How does a small protein hold on to a surface that is both acidic and greasy? This site on a YopX protein domain-containing protein is made largely of loops, with aspartates and glutamates scattered among cysteines and aromatic rings. A binder has to cover the nonpolar parts without stranding the charged ones away from water.

Target sequence: MQAGKYYVGDLCYVLNDRWDEVCDLIIVDHKCLDGEFELKDGTRFAIYGTKWGDGVYRDQHGNGYPVDSGSIGCVLVEDITEGELDDGLGNIFDFKESFTTDSDDGIIQIGDVEIDTRGESDDEEDYDEYFDEEE

Starting minibinder, 67 residues: GREELKKEAKKLAEILKKTDDSKEIYRTVTKVKLILRKLGLIESFKKFYGVEDWQEAKEIAINIVLN

The predicted pose of the binder on its target:
Amino acid sequence: MQAGKYYVGDLCYVLNDRWDEVCDLIIVDHKCLDGEFELKDGTRFAIYGTKWGDGVYRDQHGNGYPVDSGSIGCVLVEDITEGELDDGLGNIFDFKESFTTDSDDGIIQIGDVEIDTRGESDDEEDYDEYFDEEE
Amino acid sequence: GREELKKEAKKLAEILKKTDDSKEIYRTVTKVKLILRKLGLIESFKKFYGVEDWQEAKEIAINIVLN
């Protein structure tokens, strides 16, 4: 991946407007592919499945990574449509040089950022509601 | 707004009822989860934690939204 300022986390939050195209690239048969991909508009991203699917995972610094698509990846902040970065629940890193991405048994490496998705997830707390309950 | 999000989620759940395509299941369930998060329904989208089977996730999404 080229040097630059990246969103690192679940890409479904920040590529929501292009999520159908992301799925067209990564879903083959009944599998999600891991690796680096490029959208038709030239946007590059990396994406890797987590060990346990959805949850909240942490990097080596203690940063949190909520996951709703069962995956964590990276994309340049400049390639995120205005307004969608605010929906991102991951973290932002400035990679000064080109970097590699990889995954091994649920340990996701994005440059020098290591996200161990084999660990326990933290729950987010809110009040208990059902979909059809009204205010 | 909130009512528009609820209507969209119901439309997506109806799509889920009609599909056996894994790609469509995956993308559509993800969209439902994002709506549930935007509505502040944290316990509802947490029901997907640890679920690896997309058919099971589909059934969870349908049940939350339509039942």

All structures and outcomes here were computed, so experiments might show different effects on binding.

The starting binder laid its second helix across the site, while its first helix helped surround F131 in the target's acidic tail. Each trial mutated the best design so far and was compared with it.

## Trial 1: E3→D

With E3→D in place, predicted binding stayed level. This position in the binder's first helix had no steady contact with the target as either glutamate or aspartate. Shortening the side chain while keeping its charge apparently mattered little, and the starting design was retained.

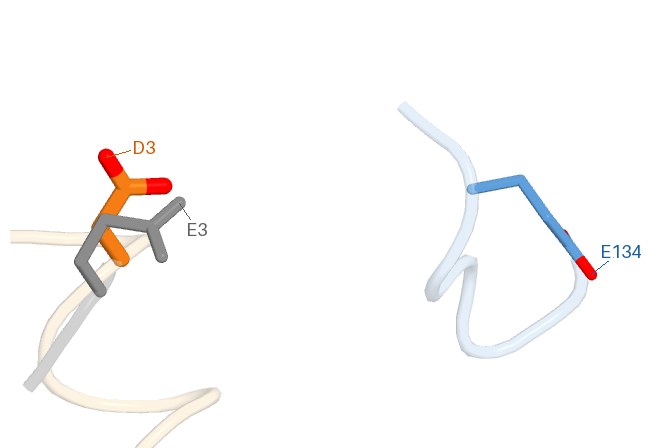
E3→D with target E134, showing the old side chain in gray, the new one in orange and the target residue in blue. Here and below, any dashes link polar atoms that lie close in one sampled model; some don't hold up in repeat predictions, and the text doesn't count them.

## Trial 2: A9→G

The A9→G form of the binder was predicted to grip the target less tightly. Alanine, in helix 1, had rested against target F131, whereas glycine made no lasting contact. The pose shifted, and binder K6, K10 and L36 also left that ring, although binder K38 gained a salt bridge to target D87. Glycine removes a methyl group and makes helices more flexible, either of which could explain the loss. Alanine stayed.

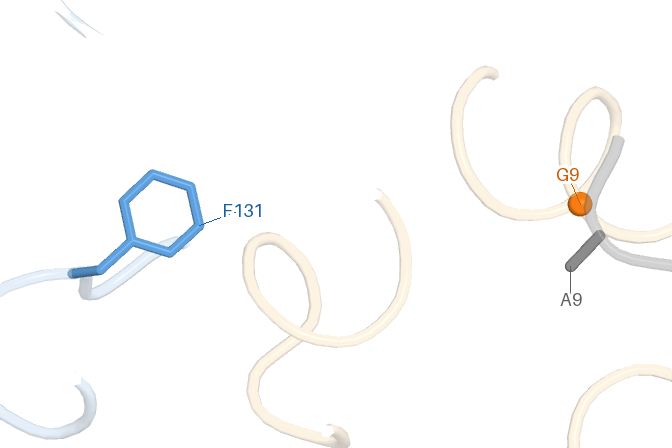
A9→G, shown with target F131.

## Trial 3: W54→Y

Against the best design so far, W54→Y likely lost on predicted binding. The tryptophan in binder helix 4 had spread across target I27, H30, K31 and C32. Tyrosine reached only H30. Elsewhere, binder Y26 lost target C32 and binder E43 lost target D128. The smaller ring seemed to cover this loop less well in this design, and it was dropped.

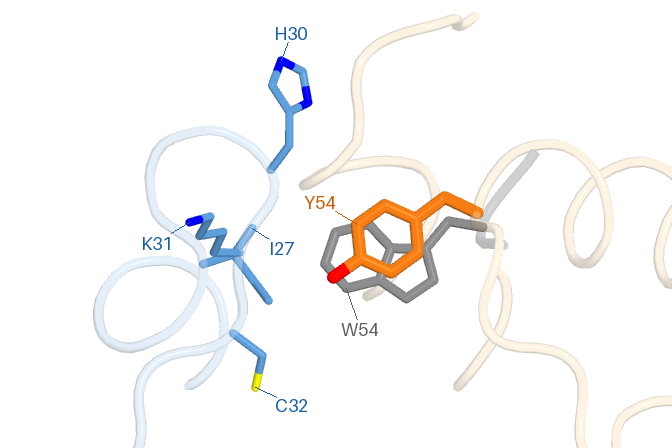
W54→Y with target I27, H30, K31 and C32.

## Trial 4: E43→F

Taken alone, the E43→F variant might well have bound as tightly as the best design so far, according to the model. In binder helix 3, glutamate had lain against target D128, while phenylalanine only grazed target D126. Binder L41 also lost contact with target E129. Removing an acid near an acidic tail might seem helpful, but the ring found little to settle against and was not kept.

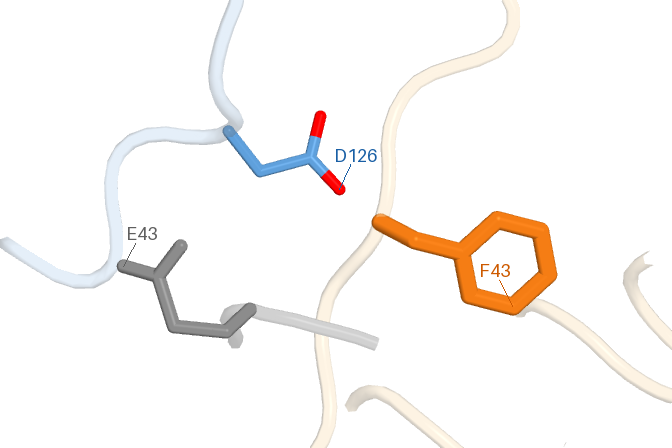
E43→F with target D126, the old binder superimposed on the new pose.

## Trial 5: V65→W

With V65→W in place, predicted binding fell. Valine in binder helix 4 had been part of the group surrounding target F131. The variant could not be placed reliably on the target, so its new contacts were unknown. A bulky indole may have crowded a space suited to valine, though that remained a guess. Valine was retained.

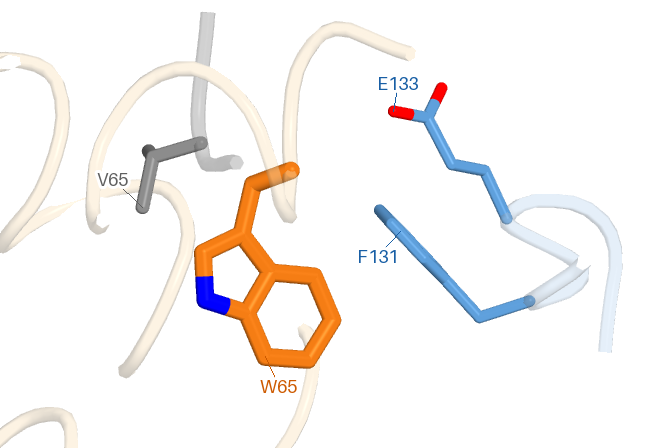
V65→W with target F131 and E133.

## Trial 6: E52→L

The E52→L form was predicted to grip the target far more tightly. In the binder loop before helix 4, glutamate had merely brushed target K51. Leucine instead settled against target W52, plausibly because a branched hydrocarbon suits the face of an indole. Binder G50 gained a hydrogen bond with target D54, backbone to backbone, and binder T30 met target S69.

Binder K6, A9 and K10 lost their contacts with target F131, so a gain did not require them. This variant became the best design so far.

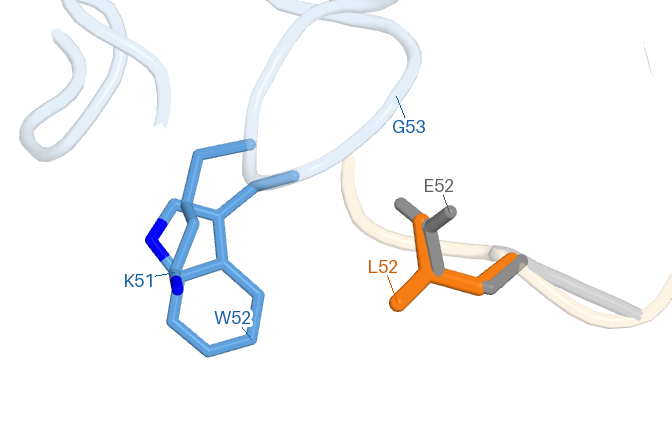
E52→L with target K51, W52 and G53.

## Trial 7: W54→F

Against the design now carrying L52, W54→F likely lost on computed binding. Phenylalanine kept target I27 and H30 but gave up K31 and C32. Binder T30 also left target S69, while the backbones of binder G50 and target W52 gained a hydrogen bond. As with tyrosine, reduced coverage of the loop may have been costly in this setting. Tryptophan stayed.

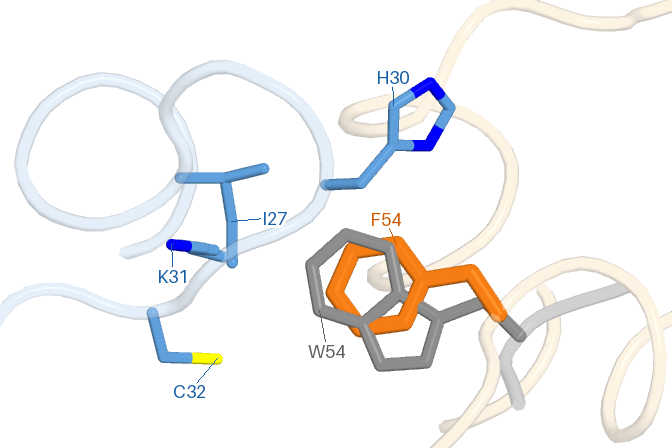
W54→F with target I27, H30, K31 and C32.

## Trial 8: T30→I

The model suggested that T30→I, taken alone, might well bind more tightly than the best design so far. Both side chains, midway along binder helix 2, touched target C12, W19 and S69. Isoleucine keeps threonine's branching but replaces its hydroxyl with hydrocarbon, probably a better match for the cysteine and tryptophan.

Binder K6, A9 and K10 returned to target F131. Meanwhile, binder K31 lost its salt bridge to target D20, and binder L34 left target C12. I30 was carried forward alongside L52.

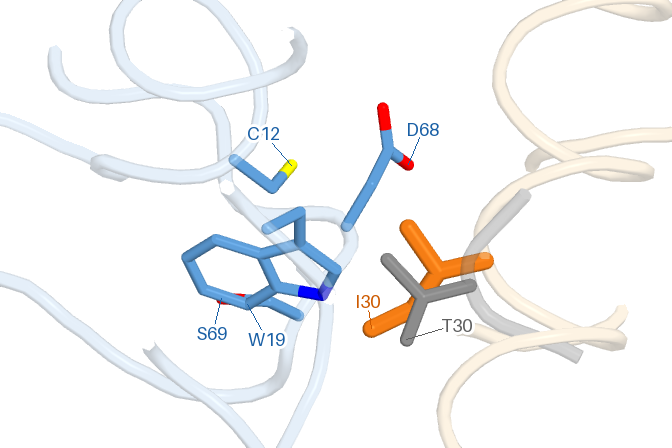
T30→I with target C12, W19, D68 and S69.

## Trial 9: K23→I

With K23→I in place, predicted binding fell sharply. Lysine, early in binder helix 2, had done double duty, leaning on target I27 and forming a salt bridge with target D24. Isoleucine preserved the packing but had no charge to offer. The missing salt bridge was the likeliest cause: extra hydrocarbon had suited position 30, but here it left an acid without its partner. Lysine was kept.

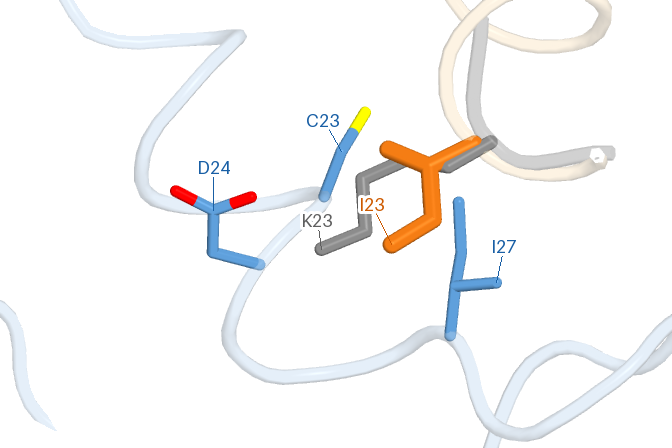
K23→I with target C23, D24 and I27.

## Trial 10: E3→Q

The E3→Q form was expected to grip the target about as tightly. In the current design, binder E3 sat near the like charge of target E135. Neutral glutamine removed that repulsion and made only glancing contact with the same residue. As with aspartate earlier, the position seemed too peripheral to matter, and the mutation was set aside.

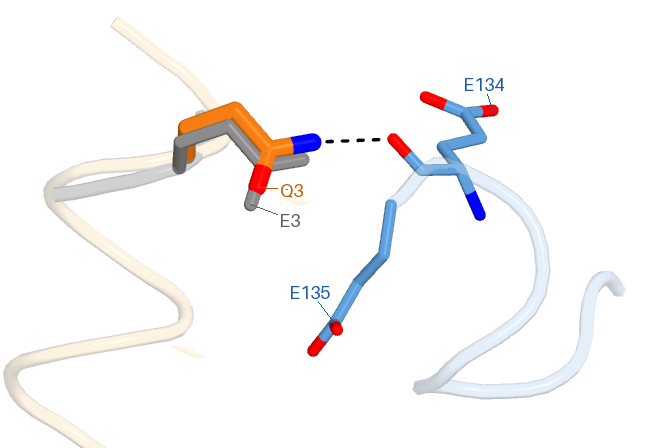
E3→Q with target E134 and E135.

## Trial 11: F45→L/A57→Q

Against the best design so far, F45→L/A57→Q likely won on predicted binding. In binder helix 3, F45 had skimmed target E124, and L45 skimmed target D68 instead. Position 57, in helix 4, had no stable target contact before or after. Binder F48 came to rest on target D54, while binder G50 lost its backbone hydrogen bond to that residue.

These contacts did not clearly explain the gain. The binder's helices may have repacked, but neither mutation was tested alone, so neither could take the credit. Both were carried forward.

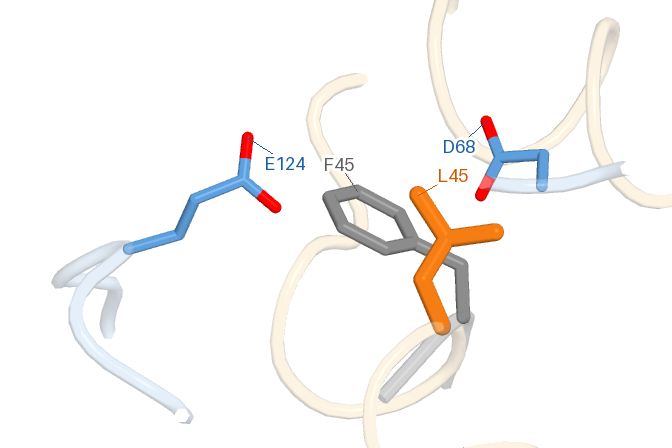
F45→L with target D68 and E124.

## Trial 12: K33→Y

Taken alone, K33→Y might well have bound far less tightly than the best design so far, by the model's estimate. Lysine in binder helix 2 had formed a salt bridge with target D54 and a hydrogen bond to the backbone of target D68. Tyrosine touched both residues and hydrogen-bonded to D54, but the salt bridge and backbone bond were gone. Binder F48 also lost target D54. A neutral ring was apparently a poor substitute for a positive charge between these acids, so lysine stayed.

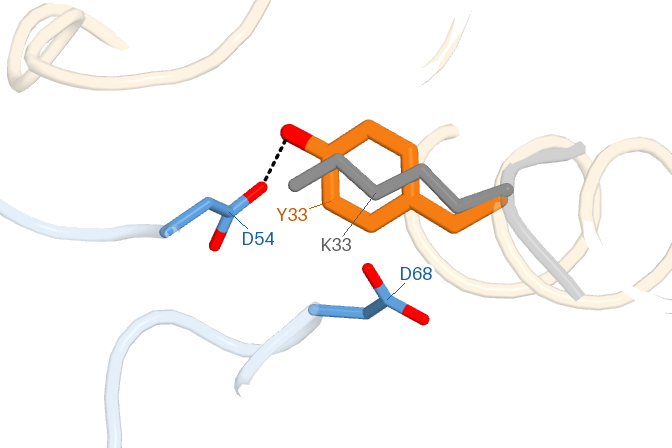
K33→Y with target D54 and D68.

## Trial 13: W54→F

With W54→F in place, now in a binder that had gained I30, L45 and Q57, predicted binding stayed level. Phenylalanine again held target I27 and H30 and lost K31 and C32. This time, binder S22 gained a hydrogen bond to the backbone of target D29, which may have offered some compensation. The cost of the smaller ring seemed to depend on the rest of the design. With no gain, it was not adopted.

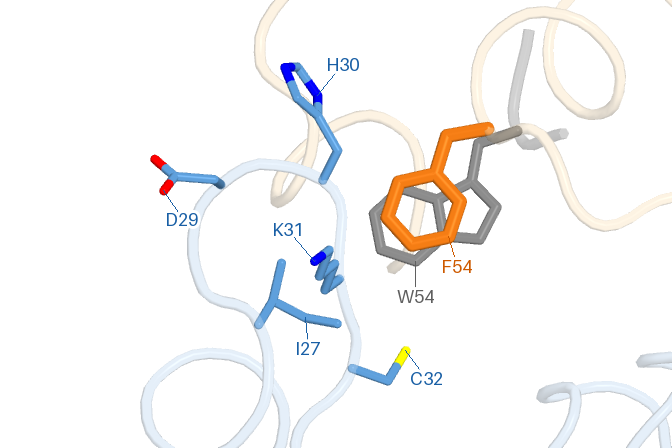
W54→F with target I27, D29, H30, K31 and C32.

## Trial 14: E43→W

The E43→W form was modelled as gripping the target just as tightly. Binder E43 had been close to the negative charge of target D128, and tryptophan only brushed target D126, Y127 and Y130. Like phenylalanine before it, the ring found no snug seat, perhaps because this part of the tail is mobile. Glutamate remained.

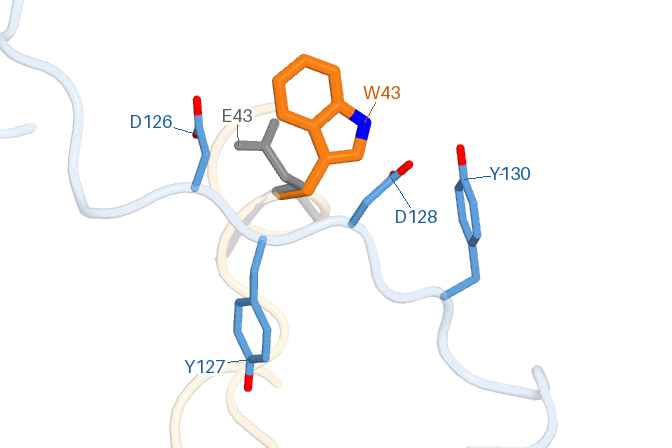
E43→W with target D126, Y127, D128 and Y130.

## Trial 15: S22→A/W54→F

Against the best design so far, S22→A/W54→F likely tied on predicted binding. Alanine in binder helix 2 lay against target H30 as serine had. F54 kept only target I27 and H30, while binder K23 added packing against target C23 and D24. Alanine has no hydroxyl, so the serine side chain was apparently unnecessary for tolerating F54. Neither mutation was kept.

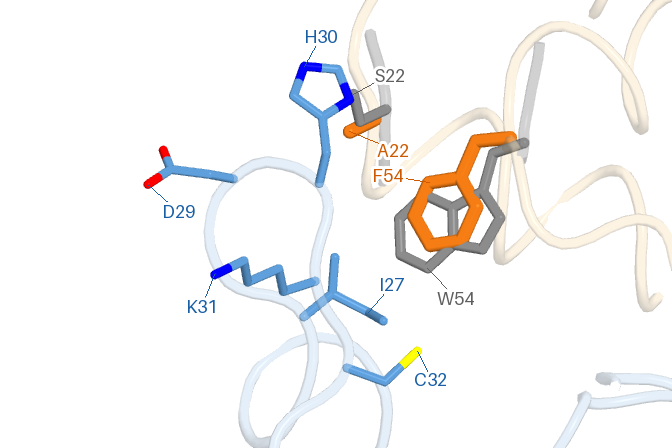
S22→A/W54→F with target I27, D29, H30, K31 and C32.

## Trial 16: I42→E/W54→F

The prediction was that I42→E/W54→F might well bind as tightly as the best design so far. Isoleucine in binder helix 3 had touched target E124, whereas glutamate found no steady partner. F54 now rested on target I27 and C32, losing H30 and K31, and binder K23 gained target C23. Since W54→F alone had tied in this design, the contact made by I42 appeared dispensable. The pair was not adopted.

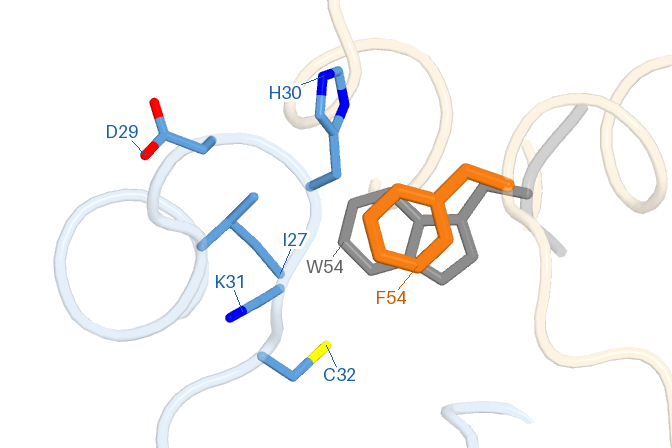
W54→F with target loop residues I27, D29, H30, K31 and C32.

## What this target wants from a binder

The best design overall carried T30→I/F45→L/E52→L/A57→Q. It was predicted to bind far better than the start, with a confidently modelled interface.

Final sequence: GREELKKEAKKLAEILKKTDDSKEIYRTVIKVKLILRKLGLIESLKKFYGVLDWQEQKEIAINIVLN

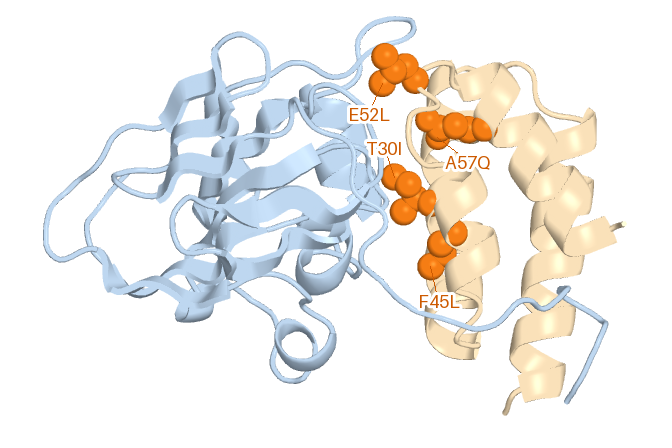
The whole final complex, with the target in pale blue, the binder in pale orange and side chains that differ from the start as orange spheres.

The predictions favored matching each patch on its own terms. Binder helix 2 needed positive charge at K23 and K33, facing target D24 and D54. Binder R27 and R37 made further salt bridges, and Y26 packed beside the target's cysteines, though these were never varied. Aliphatic side chains did best against the target's tryptophans, with binder I30 at target C12 and W19, and binder L52 at target W52. Binder L45 and Q57 were favored as a pair.

Around target F131, the predictions preferred compact nonpolar residues at binder positions 9 and 65. Tryptophan was the safest choice at binder position 54, where phenylalanine matched it only in the later design. The mutations tried at positions 3, 42 and 43 made little difference. The changes to avoid, on these predictions, were glycine at 9, tryptophan at 65, tyrosine at 54 and, above all, trading the salt-bridging lysines at 23 and 33 for uncharged side chains.